The target is a bacterial DUF3224 domain-containing protein.

Target sequence: MKTRITVPFEITGWDQVPYAEQDEGPQLARAAVKKTFAGELSGTSTAELLLCSADDAHAGYIAQERVTGRLADREGTFVMQHGGIVDGEEQRPFGRIVPGSATGALAGLRGNVVFMHDAQGARLQLDYEFV

Starting nanobody, numbered sequentially along the chain: QVQLVETGGGLVQPGGSLRLSCTASGFLIFLGRMNWVRQAPGKGLEWLSSIDPVRQTTLYADSVKGRFTISRDNAKNTLYLQMNSLQPDDTAVYFCAKSTSRGDRPVLGYWGQGTQVTVSS

Backbone model:
């Protein structure tokens, strides 16, 4: 059975460092990011981000993020890979739980993730199941 | 679905300071160039400052260089303008704006509603 939830989160740390700097081409950076989730998923996470800003209308990021927490009364960890692309006026988020990455009582967790930031704040939409 | 909301304006005496905030939603400020712009009474728009998304390189108009500082907080998705040594001719509505491109020309494509700053004794 697949379940959709929306979970508020706060970013509690952001450490960003440029890399591969050159006179022309996109600007690149790494960031270490920490989050706290409070809701139907509760816990904390750490993420490694790679950022690319090509120009004022084109940019993107990818992230690998490990959550330590509780979901559906099950405690453990899992890994998400996610990102977003800005192409002019379009913004296209994407993301997935890495299959097989879940530990503890979360074993078998699979799903899709979408990270959002709207007028209600920062939120994660998680479509998940246990297989 | 991009929204920018400015806060922190108000009345201040000459020589005083204010810090403006701009909270973004519908996009991530760490992926875009952000700007501050103002409009004084009876005048056109004046660009003040910008900050790059990745390198955090800042640019300033001559009229505010040395007095104003642009910064951002990626965790809060928020842009700031610290304004020091304010003078009566700094009185204006202050807007934050996100850069984009139309064709090969840079433009300020998304704007907030603005916040009023009044410098008066």
């Amino acid at each position: 059975m697949k379940t959709r939830i929306t979970v508020p989160f706060e970013i509690t740390g952001w450490d960003q460092v440029p890399y591969a700097e050159q006179d022309e081409g996109p600007q690149l950076a790494r960031a270490a990011v920490k989050k706290t989730f409070a809701g139907e998923l509760s816990g904390t996470s750490t993420a490694e981000l790679l950022l690319c800003s090509a120009d004022d209308a084109h940019a993107g990021y990818i992230a690998q993020e490990r959550v330590t927490g509780r979901l559906a009364d099950r405690e453990g960890t899992f890994v998400m890979q996610h990102g977003g692309i800005v192409d002019g006026e379009e913004q296209r988020p994407f993301g997935r739980i890495v299959p097989g990455s879940a530990t503890g009582a979360l074993a078998g967790l699979r799903g899709n993730v979408v990270f959002m930031h709207d007028a209600q704040g920062a939120r994660l939409q998680l479509d998940y199941e246990f297989v | 679905q991009v929204q920018l909301v400015e806060t922190g304006g108000g009345l201040v005496q000459p020589g005083g300071s204010l810090r403006l905030s701009c909270t973004a939603s519908g996009f991530l400020i760490f992926l875009g160039r952000m700007n501050w712009v103002r409009q004084a009474p009876g005048k056109g728009l004046e660009w003040l400052s910008s900050i790059d998304p990745v390198r955090q390189t800042t640019l300033y108009a001559d009229s505010v260089k040395g007095r104003f500082t642009i910064s951002r907080d990626n965790a809060k998705n928020t842009l700031y303008l610290q304004m020091n040594s304010l003078q009566p001719d700094d009185t204006a509505v202050y807007f934050c704006a996100k850069s984009t491109s139309r064709g090969d020309r840079p433009v300020l494509g998304y704007w907030g509603q603005g916040t009023q700053v009044t410098v008066s004794s």

All structures here are predicted, and every binding outcome is computed from them rather than measured.

The first design makes the swaps D52→E/V54→L in CDR2 of the starting nanobody, the initial template. D52 grazes target Q27, while V54 rests against target Q27, L28, A29 and S53. Predicted affinity is essentially unchanged. E52 hydrogen-bonds to target Q27 and L54 also reaches target L51 and C52, without evident benefit, so the template stays.

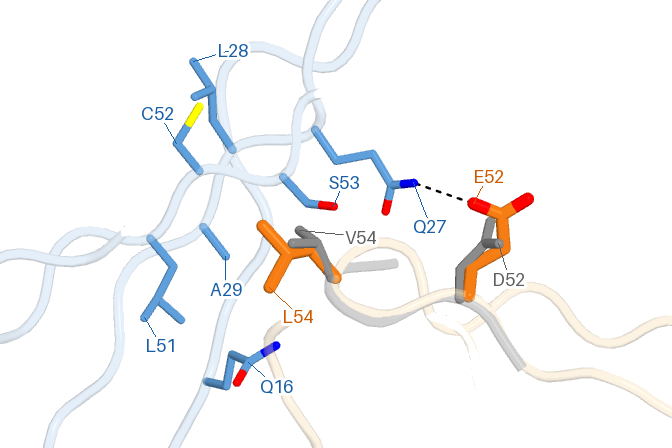
D52→E/V54→L near target Q27, L51 and C52, with old side chains gray, new ones orange and target residues blue. Each close-up shows one of several predicted models, with close polar atoms joined by dashes; a bond that most other predictions lack is treated as absent in the text.

In CDR1, F27→H/F30→M replaces F27, which brushes target Q91, and F30, which lies against target W14, L51 and Y61. The pair is predicted to impair binding. H27 skims target H117, M30 trades target L51 for L49, and binder G26 loses its hydrogen bond to target Q91. Either missing phenyl ring could be responsible.

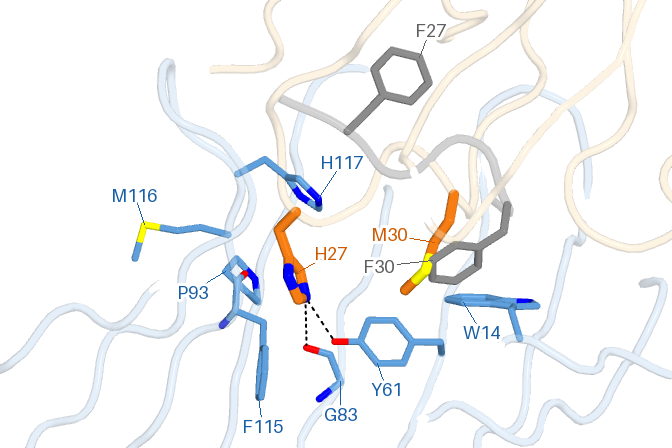
F27→H/F30→M beside target W14, Y61 and H117.

V54→L alone enlarges the valine that meets target Q27, L28, A29 and S53. By the model, this design is about as likely to bind as the template, which is retained. Leucine keeps the backbone hydrogen bond to target Q16 and adds target L51 and C52, suggesting spare room that brings little reward when filled.

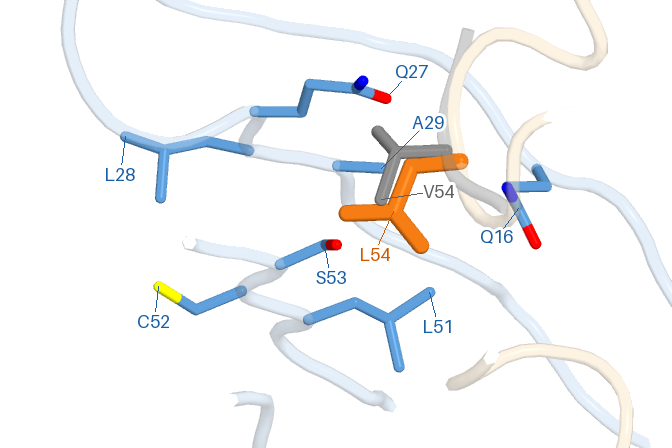
V54→L among target Q16, A29, L51 and C52.

F30→I/D52→E alters the ring against target W14, L51 and Y61 and the aspartate near target Q27. Predicted affinity holds about level, and neither swap is kept. I30 retains only target W14, and E52 has no stable partner. New contacts elsewhere, including binder R102 with target D55, may compensate.

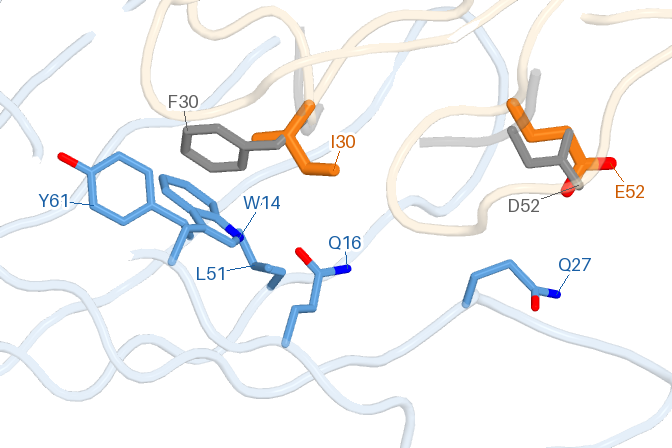
F30→I/D52→E with target W14, Q27, L51 and Y61.

F27→N/V54→S puts small polar residues in place of the ring near target Q91 and the valine against target Q27, L28, A29 and S53. Predicted affinity decreases sharply. The binder cannot be placed reliably, so its contacts are unknown. Lost hydrophobic packing at position 54 is one possible cause.

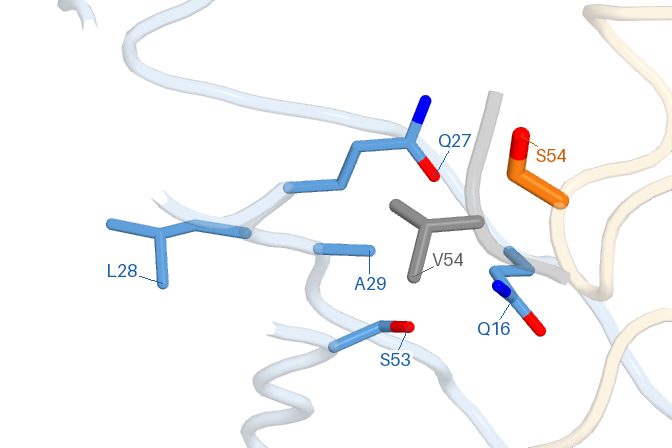
The V54→S site with target Q27, L28, A29 and S53.

L31→H/K98→R changes L31, which covers target A59, G60 and Y61, and CDR3 residue K98, which just reaches target D56. This design is far less likely to bind, by the model. No dependable arrangement of the complex emerges. Polar histidine may suit that nonpolar patch poorly, though the swaps are not tested separately.

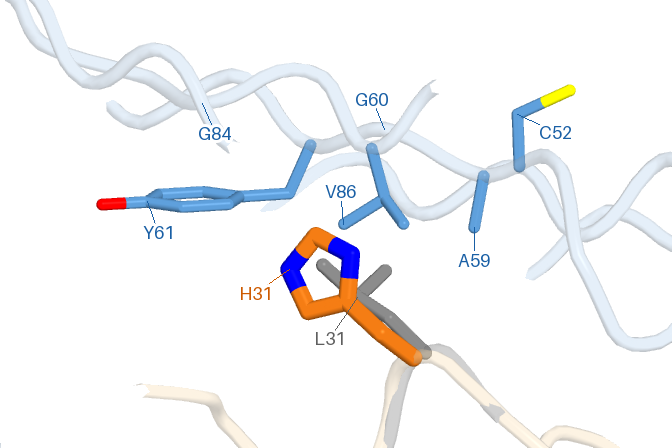
The L31→H site with target A59, G60 and Y61.

V54→H/R55→H replaces neighbors that both lean on target Q27, with V54 also meeting target L28, A29 and S53. The swaps are expected to reduce affinity. Both histidines form hydrogen bonds, but H54 leaves target L28 and binder G26 loses its bond to target Q91. The new bonds may not repay the cost of burying polar rings.

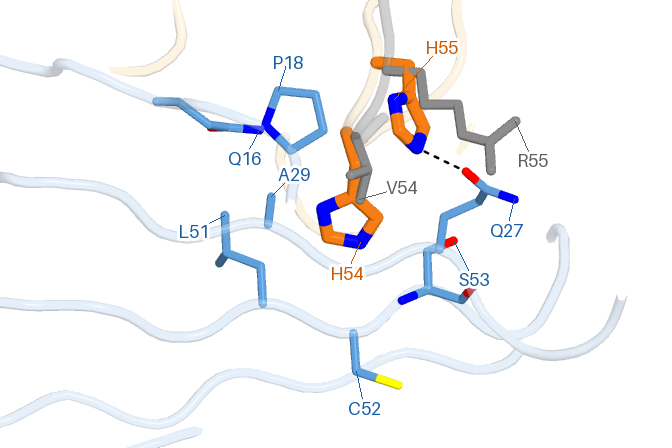
V54→H/R55→H near target P18, Q27 and S53.

L31→V/S101→N shortens the leucine on target A59, G60 and Y61 and enlarges a CDR3 serine that skims target D56 and A57. Predicted affinity is much lower. V31 only grazes target A59, G60 and V86, while N101 remains as loosely engaged as serine. Valine probably lacks the reach to cover this patch.

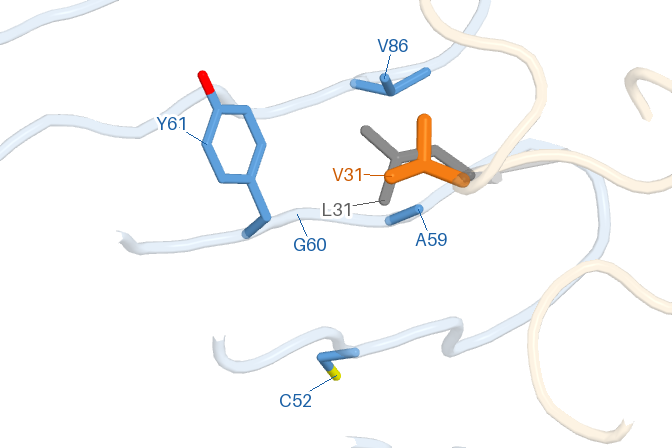
L31→V facing target A59, G60, Y61 and V86.

F27→Q substitutes a flexible amide for the ring that brushes target Q91. Predicted affinity increases, and this design becomes the template. Binder Q27 settles against target P93, and binder L28 gains target G84, I85 and V86, although binder G26 loses its bond to target Q91. The benefit may come from reseating the loop.

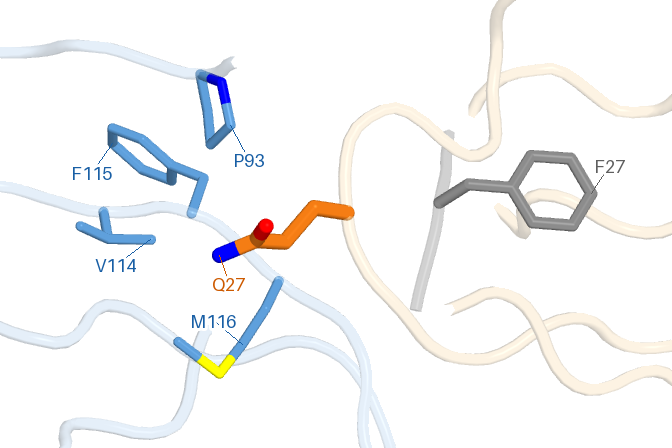
F27→Q near target P93, F115 and M116, with the old binder laid onto the new pose.

V54→L/S101→L changes the valine, now against target Q27, L28, A29, L51 and S53, and the serine lightly touching target A57 and E89. The pair is predicted to improve binding, and both swaps join the template. L54 adds target C52, while L101 lies along target D55, D56 and A57. Since V54→L was neutral earlier, the CDR3 packing is the likelier cause, though neither swap is isolated on this template.

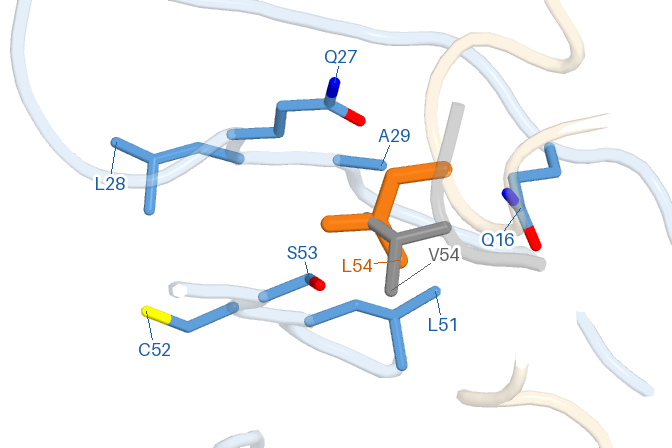
V54→L against target Q27, L51, C52 and S53.

F30→W/T100→H enlarges the ring on target W14, L51 and Y61 and replaces a threonine at the edge of target D56, A57 and E89. Predicted affinity is lower. W30 adds target A59 and H100 hydrogen-bonds to target E89, but binder Q27 loses its hold on target Q91, M116 and H117. The added bulk may displace CDR1.

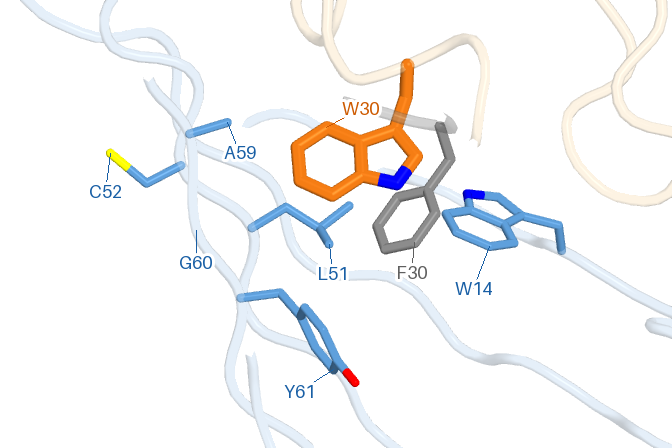
F30→W among target W14, L51, A59 and Y61.

In D52→N/P53→D, the original aspartate hydrogen-bonds to target Q27 and the proline backbone to target Q16. The model makes this design less likely to bind. N52 keeps its bond, D53 bonds to target S53 instead, and binder Q27 again loses contacts. Removing the rigid proline may loosen CDR2.

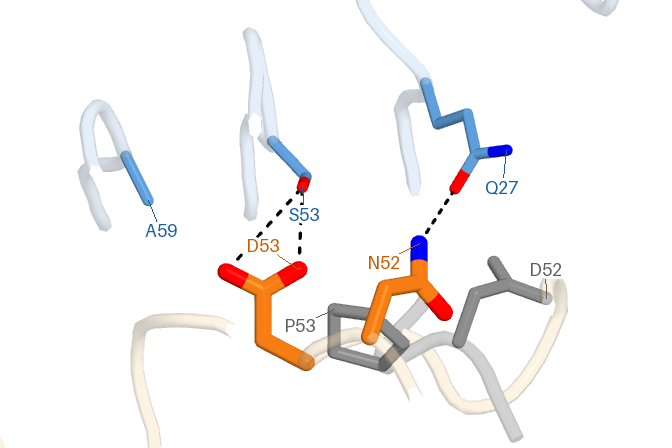
D52→N/P53→D near target Q27, S53 and A59.

Q27→F removes a glutamine that, in this template, contacts target Q91 and M116 and hydrogen-bonds to the backbone of target F115 and H117. Predicted affinity decreases. F27 only brushes target Q91 and H117, and binder L28 leaves target G84, I85 and V86. The amide's bonds, which a phenyl ring cannot replace, probably help position the loop.

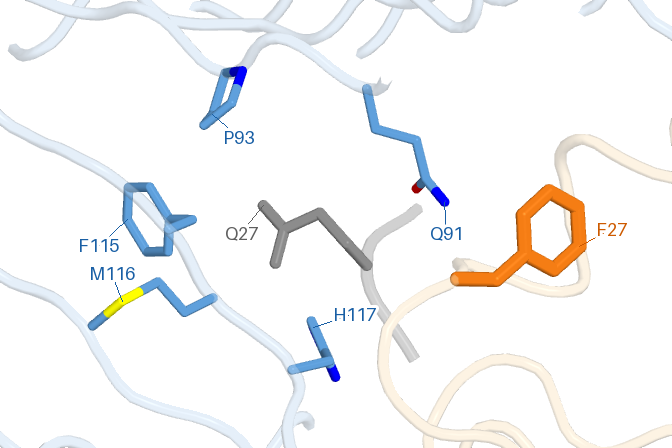
Q27→F beside target Q91, F115, M116 and H117.

Q27→F/D52→S removes the same glutamine from target Q91 and F115 through H117, along with the aspartate bonded to target Q27. Together they are expected to reduce affinity. F27 again sits loosely, and S52 finds no lasting partner. Losing the glutamine could suffice to explain this.

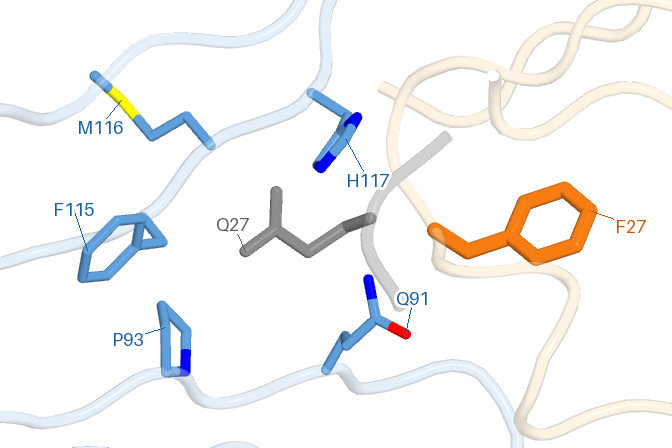
Q27→F with target Q91, P93 and H117.

F30→V/Y110→N replaces the ring on target W14, L51 and Y61 and a CDR3 tyrosine hydrogen-bonded to target E89. The combination is predicted to impair binding. V30 keeps only target W14, and N110 scarcely reaches target E89. Because F30→I was tolerated with similarly reduced packing, the lost tyrosine bond or accompanying shifts in CDR1 may also matter.

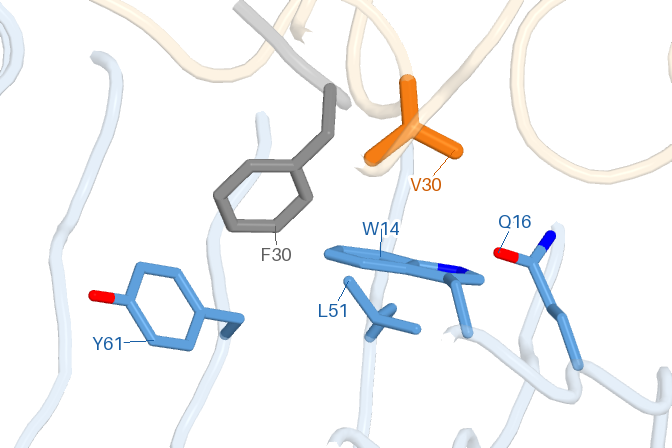
F30→V facing target W14, L51 and Y61.

Q27→S/L28→T shortens the glutamine bonded to target F115 and H117 and the leucine spanning target Y61, G84, I85, V86 and Q91. Predicted affinity falls below the template's. S27 hydrogen-bonds to target Q91, and T28 rests on target H117. These smaller residues seem unable to replace the backbone bonds and broad nonpolar contact.

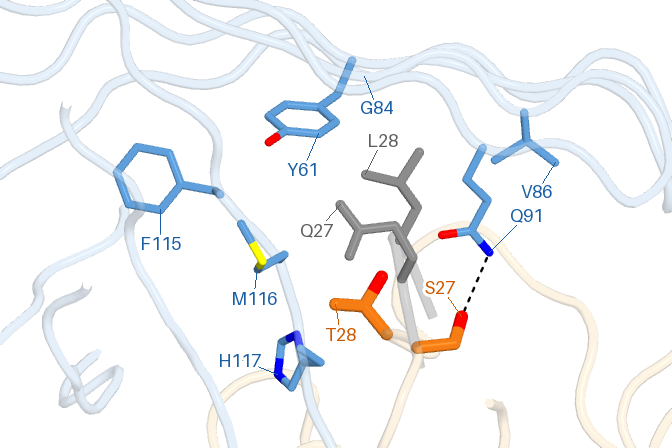
Q27→S/L28→T near target Y61, V86, Q91 and H117.

Q27→F/I29→F exchanges the glutamine bonded to target F115 and H117 and an isoleucine with no consistent target contact. This pair is expected to enhance affinity and is carried forward. F27 grazes target Q91 and H117, F29 has no stable target partner, and the backbones of binder G26 and L28 gain hydrogen bonds to target Q91. Since Q27→F alone was unfavorable, I29→F makes the difference. Direct contacts do not explain it, but F29 may shape the loop from within.

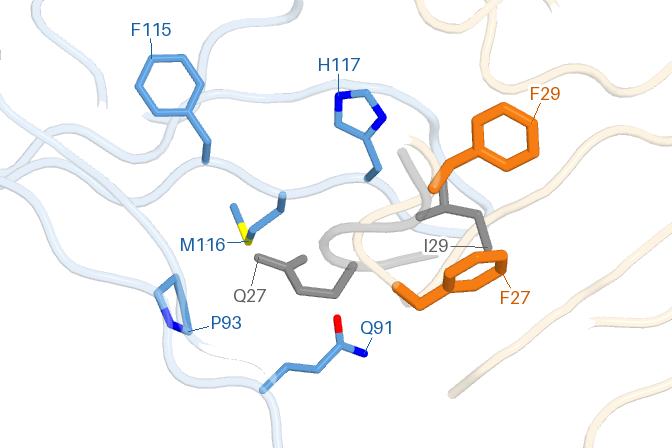
Q27→F/I29→F with target Q91, P93 and H117.

R33→W replaces the CDR1 arginine that forms a salt bridge with target D56. By the model, the resulting design is less likely to bind. Tryptophan still touches target D56 but cannot pair with its charge, and a new salt bridge from binder R55 to target E21 apparently fails to compensate.

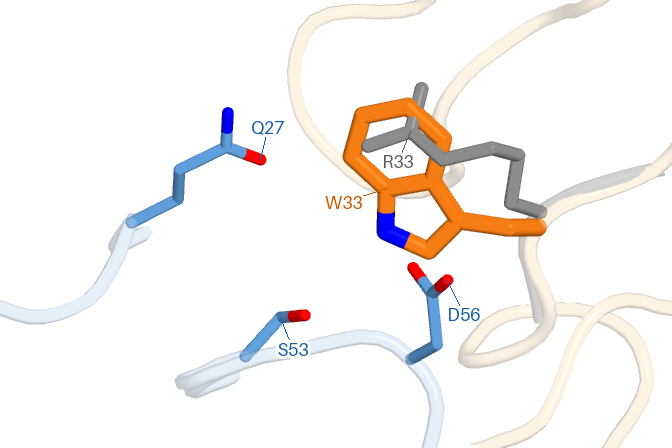
R33→W near target S53 and D56.

The best design overall carries I29→F/V54→L/S101→L, with position 27 back to phenylalanine, and its predicted affinity is much higher than the starting nanobody's.

Final sequence: QVQLVETGGGLVQPGGSLRLSCTASGFLFFLGRMNWVRQAPGKGLEWLSSIDPLRQTTLYADSVKGRFTISRDNAKNTLYLQMNSLQPDDTAVYFCAKSTLRGDRPVLGYWGQGTQVTVSS

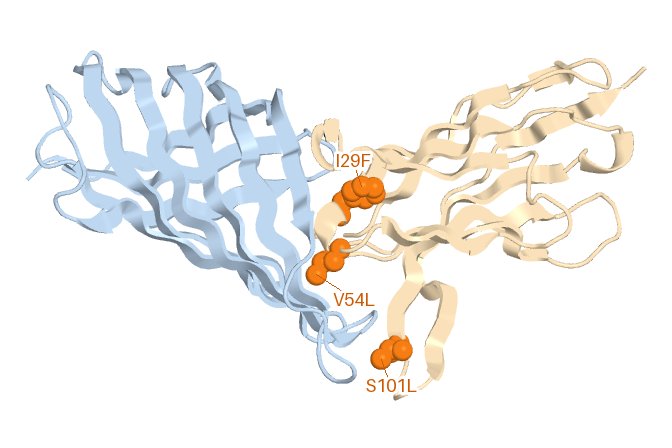
The final complex, with the target pale blue, the binder pale orange and I29→F/V54→L/S101→L as orange spheres.

The predictions favor an interface led by hydrophobic CDR1 residues: binder L28 on target Y61 and G84, binder F30 on target W14, L51 and Y61, and binder L31 over target A59 and G60. Backbone hydrogen bonds to target Q91 and H117 secure this loop, and binder R33 supplies a positive charge for target D56. Binder position 27 favors glutamine when 29 is isoleucine, but phenylalanine at both does better. In CDR2, position 54 suits valine or leucine, and in CDR3, leucine at 101 is favored alongside L54.

The predictions argue against removing the charge at binder position 33. Less certainly, because the evidence comes from paired swaps, they also disfavor shorter or polar residues at 28 and 31, polar residues at 54, tryptophan at 30 and loss of the proline at 53.